Substitutions in a nanobody directed at a colicin immunity domain

The starting design was a 125-residue nanobody (VHH), and the modelling found no dependable way to seat it on its target, a colicin immunity domain-containing protein from Arthrobacter bambusae. Every structure here, and every gain, loss or tie in affinity, was a computational estimate rather than a measurement.

Target sequence: MVEFWWSSWIGSVAPYGVLLRLFVDRRLTADEFELVFLRLYKLDPTEWPPDLFDVLDTLFGDVDAYCADDGIRGEVGGIDADQLHQSAATALSRLEKLAG

Starting nanobody: EVQLVESGGGLVEAGGSLRLSCVASGLTNKIWIMAWFRQVPGQEREFVSHIYLRDDSTYYADSVKGRFTISRDNAKNAMYLQMNELKPDDTAVYYCAASIGGRGLRVSPSDYDFWGQGTQVTVSS

Predicted starting complex, target first:
């Protein structure tokens, strides 16, 4: 099941699915998830189908906005770790639905 | 990789108008924000304006607000800066910049991943 839940986009989306599952399952902190996701997404040259791109691009917006520091979060329009976790759970659900 | 190419610079009399263009190529679908900066020799690059590509929201430096208008054309992967009521103080090299990611204020040069080569704008008195 796990190895085939993204079979339509195997290879190009698999790293994102693994990363999302680890974070949703609380096996990564928000800071760890942010670090890995930003590097993965910014360096990835893949041109995704529109529906899949929308999932990843929407998630990237929230990862980019994540700010751990409560004191400056409002000034920069950022989100906290709980909001990021909710965004990740939504993204994982959308990704699983696209994989069929 | 993203490449940015500016055009439309030139010499214009004070009070005149110019329209700058920036055409993006490469992996452009991940760009969330595009911006114009300007630089006078010996000074740091100064923020002019930016536009968010997901909602078309715009920001302007106080020195250009009301005179400059930033816009874009998705079909052409292009961003524009309409500069009206130009002043000698607007003389600079204008740079197009772009970034993957886009939340928060993006008014510092360090906030942008990709840069064009620049186009000269000279406003004579």
């Amino acid at each position: 099941m796990v190895e085939f839940w993204w079979s339509s986009w195997i290879g190009s989306v698999a790293p994102y699915g693994v990363l999302l599952r680890l974070f949703v399952d609380r096996r990564l902190t928000a800071d760890e998830f942010e670090l890995v996701f930003l590097r993965l997404y910014k360096l990835d040259p893949t041109e995704w189908p529109p529906d899949l791109f929308d999932v990843l691009d929407t998630l990237f917006g929230d990862v980019d906005a994540y700010c751990a520091d409560d004191g400056i979060r409002g000034e920069v329009g950022g989100i906290d770790a709980d909001q990021l976790h909710q965004s990740a759970a939504t993204a994982l659900s959308r990704l699983e639905k696209l994989a069929g | 990789e993203v490449q940015l190419v500016e055009s439309g610079g030139g010499l214009v009399e004070a009070g005149g108008s110019l329209r700058l263009s920036c055409v993006a190529s490469g992996l452009t679908n991940k760009i969330w924000i595009m911006a114009w900066f300007r630089q006078v020799p010996g000074q740091e690059r100064e923020f002019v304006s930016h536009i968010y590509l997901r909602d078309d929201s715009t920001y302007y430096a106080d020195s250009v607000k009301g005179r400059f208008t930033i816009s874009r054309d998705n079909a052409k992967n292009a961003m524009y800066l309409q500069m009206n009521e130009l002043k000698p103080d607007d003389t600079a090299v204008y740079y197009c910049a772009a970034s993957i990611g886009g939340r928060g204020l993006r008014v510092s040069p360090s906030d942008y991943d990709f840069w064009g080569q620049g186009t000269q704008v000279t406003v004579s008195s």

Residues are numbered sequentially along each chain, not by an antibody scheme. Each mutant was built on the current lead, initially the starting design, and compared with it. All substitutions were in the nanobody's binding loops, CDR1 to CDR3.

1. Predicted status of G101F, in CDR3: affinity diminished relative to the current lead. The substitution put a bulky ring where flexible glycine had been, but neither version settled on the target, so no contact could explain the drop.

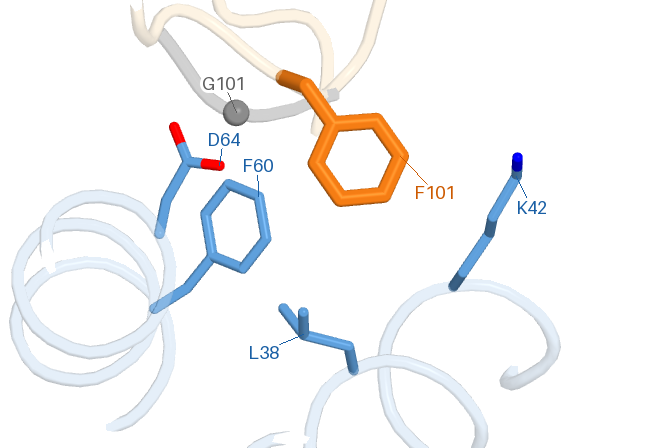
G101F near target L38, K42, F60 and D64, with the old side chain gray, the new one orange and target residues blue. Dashes in these pictures mark polar contacts in a single prediction; the text goes by what most predictions agree on, which may be fewer bonds.

2. With W32Y introduced in CDR1, the modelled affinity fell. Tyrosine offered a smaller aromatic surface than tryptophan, though with the placement uncertain before and after, the cause remained open.

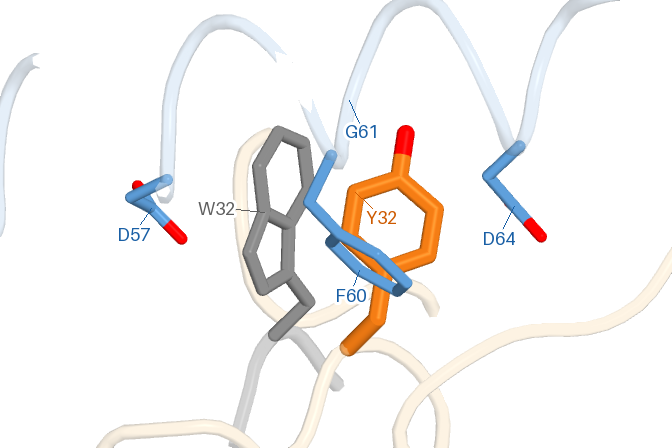
W32Y with target D57, F60, G61 and D64.

3. For predicted binding, N29L in CDR1 was essentially inconsequential. Trading a polar amide for a similarly sized hydrophobic group left the nanobody without a defined position, and the substitution was not kept.

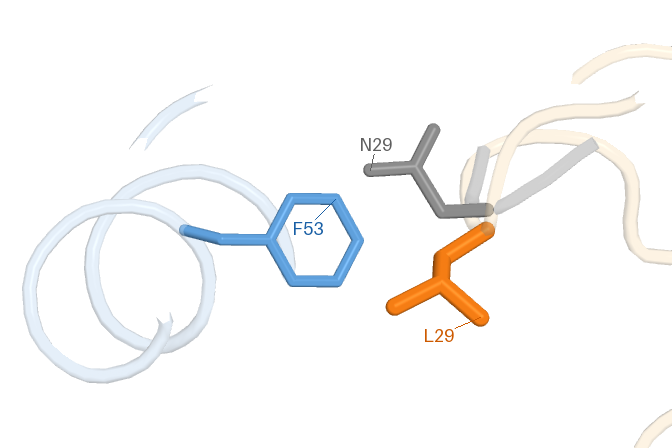
N29L with target F53.

4. When R54G in CDR2 was combined with G101R in CDR3, the expected affinity decreased. The pair moved a positive charge from one loop to another without producing a reliable complex, and their separate effects could not be told apart.

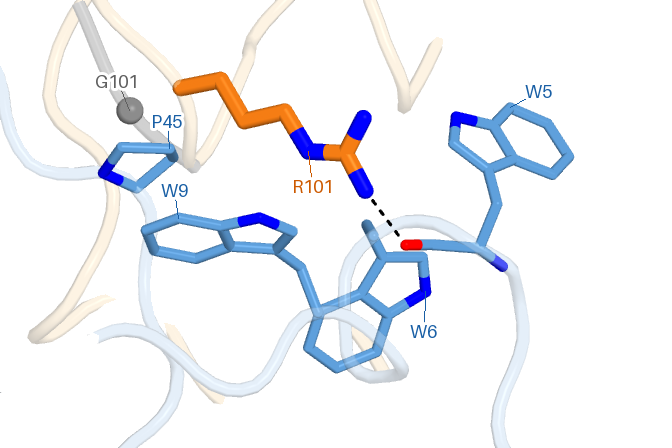
G101R with target W5, W6, W9 and P45, the old binder laid onto the new pose.

5. Should the binder carry G101E, the prediction ran, its affinity would fall. Again there was no trustworthy interface to inspect. Aromatic and acidic replacements had now both fared poorly, suggesting that glycine's small size or flexibility mattered here.

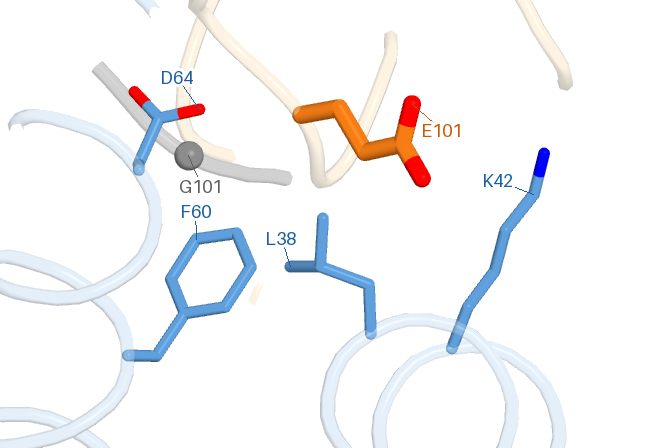
G101E with target L38, K42, F60 and D64.

6. Computed status of I100F with R103Y, both in CDR3: affinity improved, and this mutant became the current lead. A well-defined complex appeared where there had been none. F100 rested against target K42 and F60, whose aliphatic stem and ring suited an aromatic partner. Y103 lay along target D64, A65, V76, G77 and G78, hydrogen bonding to the G78 backbone and, through its own backbone, to D64. Both rings plausibly helped anchor the loop, but neither was tested alone.

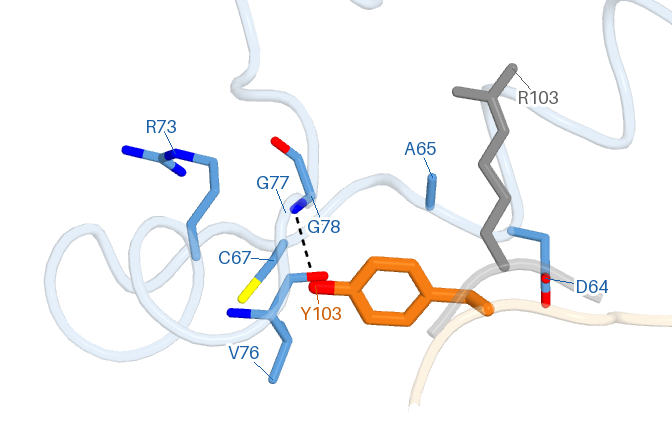
R103Y with target D64, A65, C67, R73, V76, G77 and G78.

7. With W32R in CDR1 and G102D in CDR3, predicted affinity rose, and both were carried forward. W32 had hydrogen bonded to target D57 and leaned on D57, F60 and G61. R32 gave up that packing for a salt bridge to D57 and a hydrogen bond to its backbone. D102 kept glycine's backbone hydrogen bond to target D64 but brought a like charge close to it. Binder D113 also gained a salt bridge to target K42. The new charge pairs may have outweighed the repulsion, although neither substitution could be credited individually.

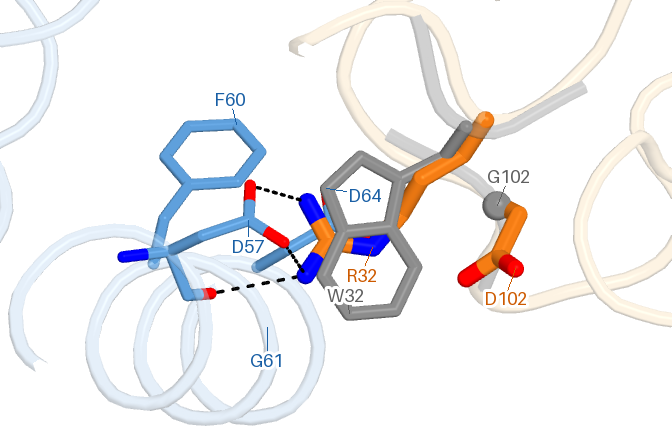
W32R and G102D with target D57, F60, G61 and D64.

8. For modelled binding, R32I together with G104W in CDR3 was very harmful, and the nanobody lost its defined placement. Isoleucine could not reproduce R32's salt bridge and hydrogen bond to target D57, while tryptophan added bulk where G104 had made no lasting contact. This mutant alone could not show which mattered.

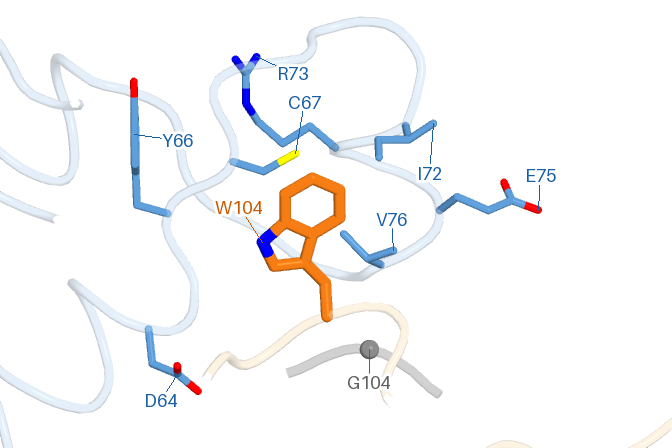
G104W with target D64, Y66, C67, I72, R73, E75 and V76.

9. In the event of G101K, the expected affinity dropped sharply. G101 had only grazed target F60 and D64, yet with lysine the complex could no longer be modelled reliably. Even a charge complementary to D64 did not help, reinforcing the inference that this position needed glycine's compactness or backbone freedom.

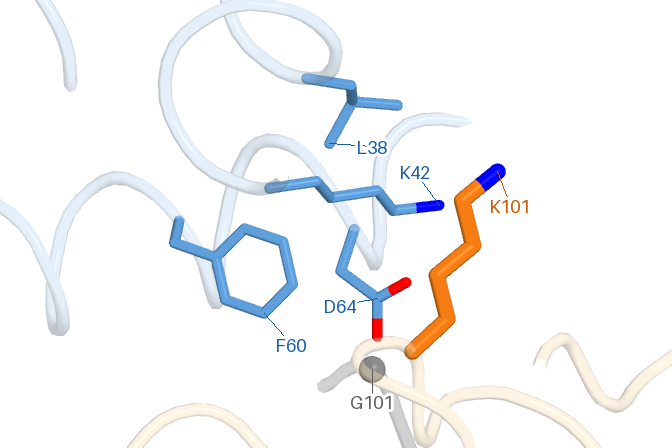
G101K with target L38, K42, F60 and D64.

10. When the binder carried N29W and K30A in CDR1, its predicted affinity fell steeply, and no dependable pose remained. N29 had sat against target F53, while K30 had lain on target Y41 and hydrogen bonded to the backbones of Y41 and D44. Alanine could not make those bonds, and tryptophan may have crowded F53; either could have been responsible.

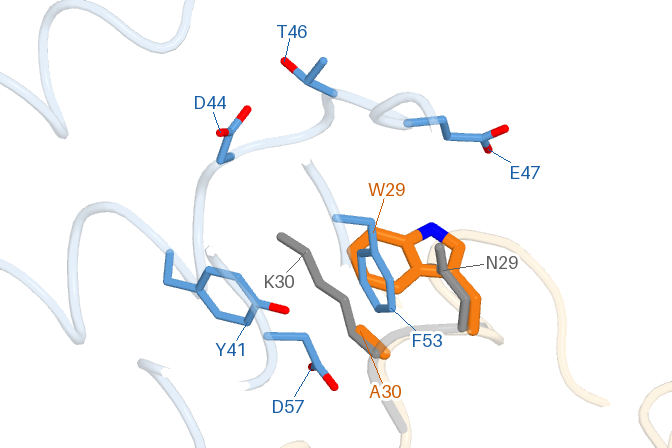
N29W and K30A with target Y41, D44, T46, E47, F53 and D57, the mutant laid onto the earlier design's pose.

11. Predicted status of G104W on its own: affinity improved, making this the current lead. Where glycine had offered no stable contact, W104 hydrogen bonded to the backbone of target D64 and spread over A65, C67, V76, G77 and G78, while binder Y103 ceded its contact with V76. These mostly small residues probably left room for a broad, flat ring. Since G104W helped this same parent by itself, the loss in mutant 8 pointed to R32I.

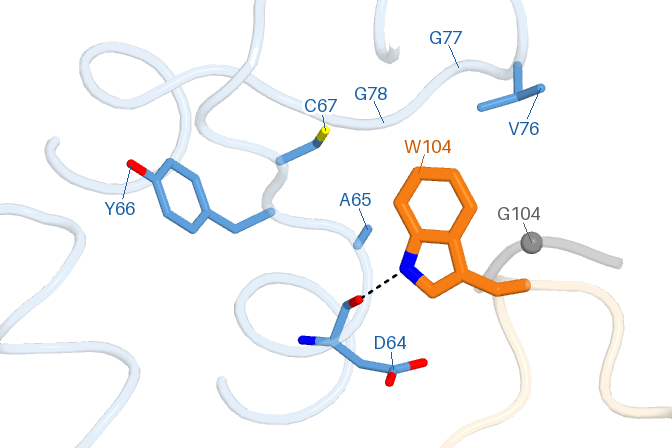
G104W with target D64, A65, Y66, C67, V76, G77 and G78.

12. With R106W introduced in CDR3, computed affinity fell a long way. R106 had formed a salt bridge with target D64, which tryptophan merely brushed. Binder F100 also lost touch with target Y41, and W104 with G77 and G78. New contacts, from R32 to target F60 and from Y103 to target V76, did not compensate. The charge pair seemed to support the seating of the whole loop.

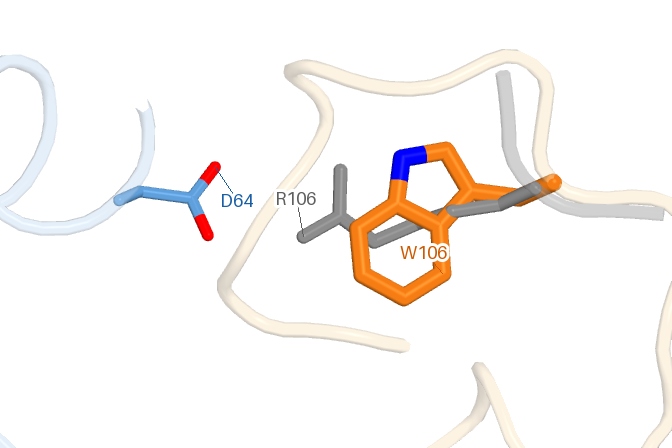
R106W with target D64.

13. For predicted binding, L27T with R32F, both in CDR1, was severely detrimental, leaving no credible pose. L27 had rested on target P45, and threonine offered less hydrophobic surface. Phenylalanine, like isoleucine earlier, could neither pair with target D57 nor hydrogen bond to it, as R32 had. That made R32F a likely contributor, though L27T could not be cleared.

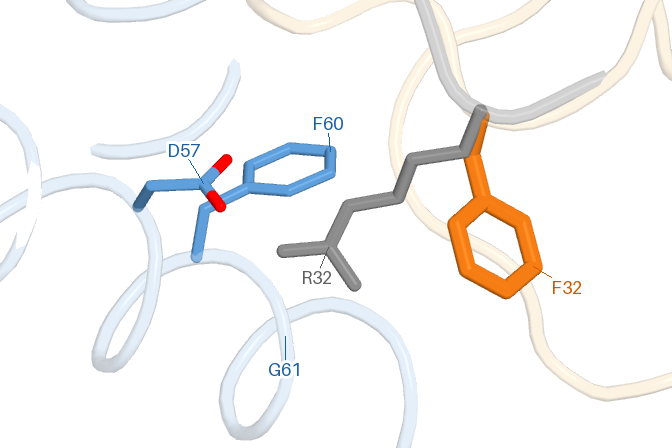
R32F with target D57, F60 and G61, the mutant laid onto the earlier design's pose.

14. In the event of L27F, modelled affinity decreased. Phenylalanine still met target P45, as leucine had, but binder F100 lost its contact with target Y41. The larger ring gained no new partner and may have nudged the nanobody out of its fit.

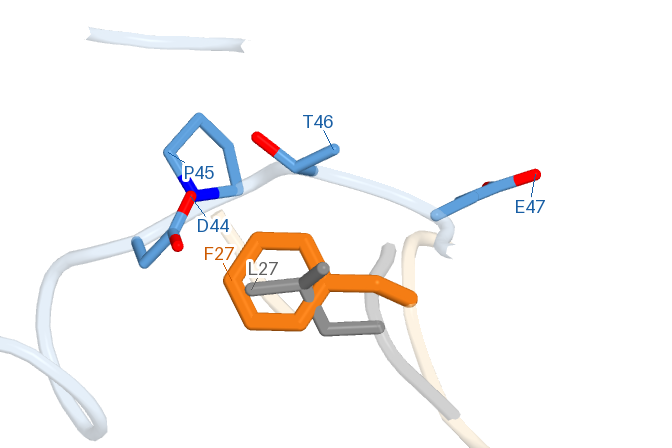
L27F with target D44, P45, T46 and E47.

15. When the binder carried Y52N in CDR2, its expected affinity rose, and the mutant became the current lead. Neither tyrosine nor asparagine touched the target consistently, so the contacts did not explain the gain. An indirect effect on loop shape was possible.

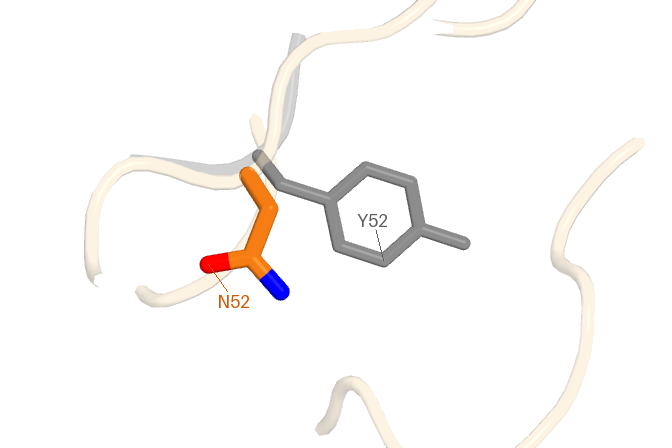
Y52N, with no target residue close enough to be drawn.

16. Computed status of Y103N: affinity diminished, so tyrosine stayed. N103 kept the backbone hydrogen bond to target D64 and still touched A65, but lacked tyrosine's packing and hydrogen bond at G78. Neighbouring W104 also lost contact with target A65, G77 and G78, suggesting that the tyrosine ring had helped position it.

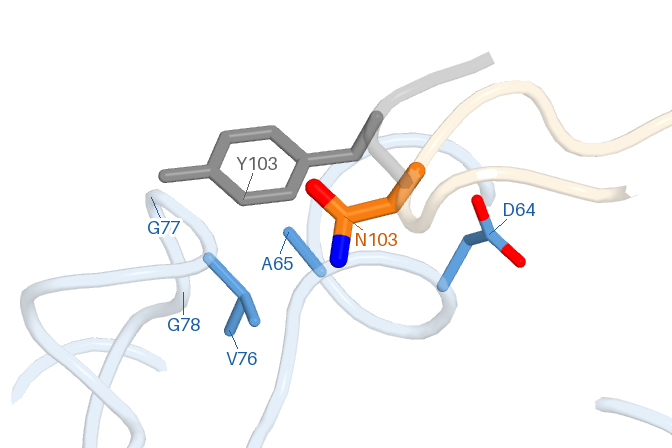
Y103N with target D64, A65, V76, G77 and G78.

The best design overall was mutant 15, carrying W32R, Y52N, I100F, G102D, R103Y and G104W. Its predicted binding was far better than that of the starting design, and its interface was modelled with confidence.

Final nanobody: EVQLVESGGGLVEAGGSLRLSCVASGLTNKIRIMAWFRQVPGQEREFVSHINLRDDSTYYADSVKGRFTISRDNAKNAMYLQMNELKPDDTAVYYCAASFGDYWLRVSPSDYDFWGQGTQVTVSS

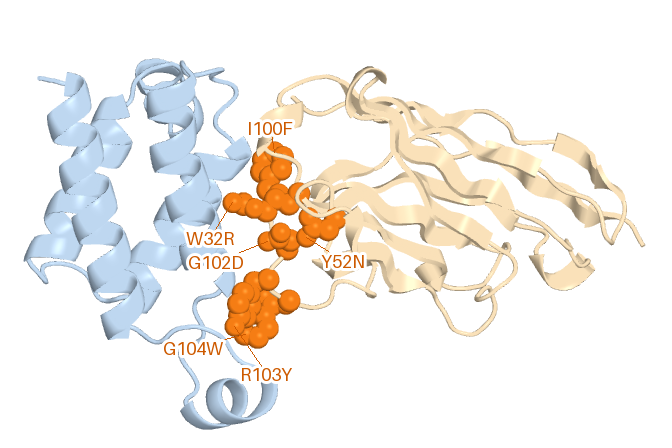
The whole final complex, with the target pale blue, the binder pale orange and side chains that differ from the start as orange spheres.

What the predictions favored against this target was positive charge facing its helical aspartates, with aromatic rings on the surfaces nearby. Binder R32 and R54 paired with target D57, and R106 with target D64, while binder D113 met target K42. In CDR3, the favored design set phenylalanine at 100 against target Y41, K42 and F60, and tyrosine at 103 and tryptophan at 104, both able to pack and hydrogen bond, along the stretch from target D64 to G78. In CDR1, it kept leucine at 27 on target P45, asparagine at 29 on F53, and lysine at 30 reaching the backbones of Y41 and D44.

The predictions argued against hydrophobic replacements for R32 or R106, a larger ring at 27, a short polar side chain at 103, and every replacement tried for G101. They also disfavored N29W and K30A as a pair. N52 was favored for reasons the contacts did not reveal, and D102, close to the like charge of target D64, was never shown to help on its own.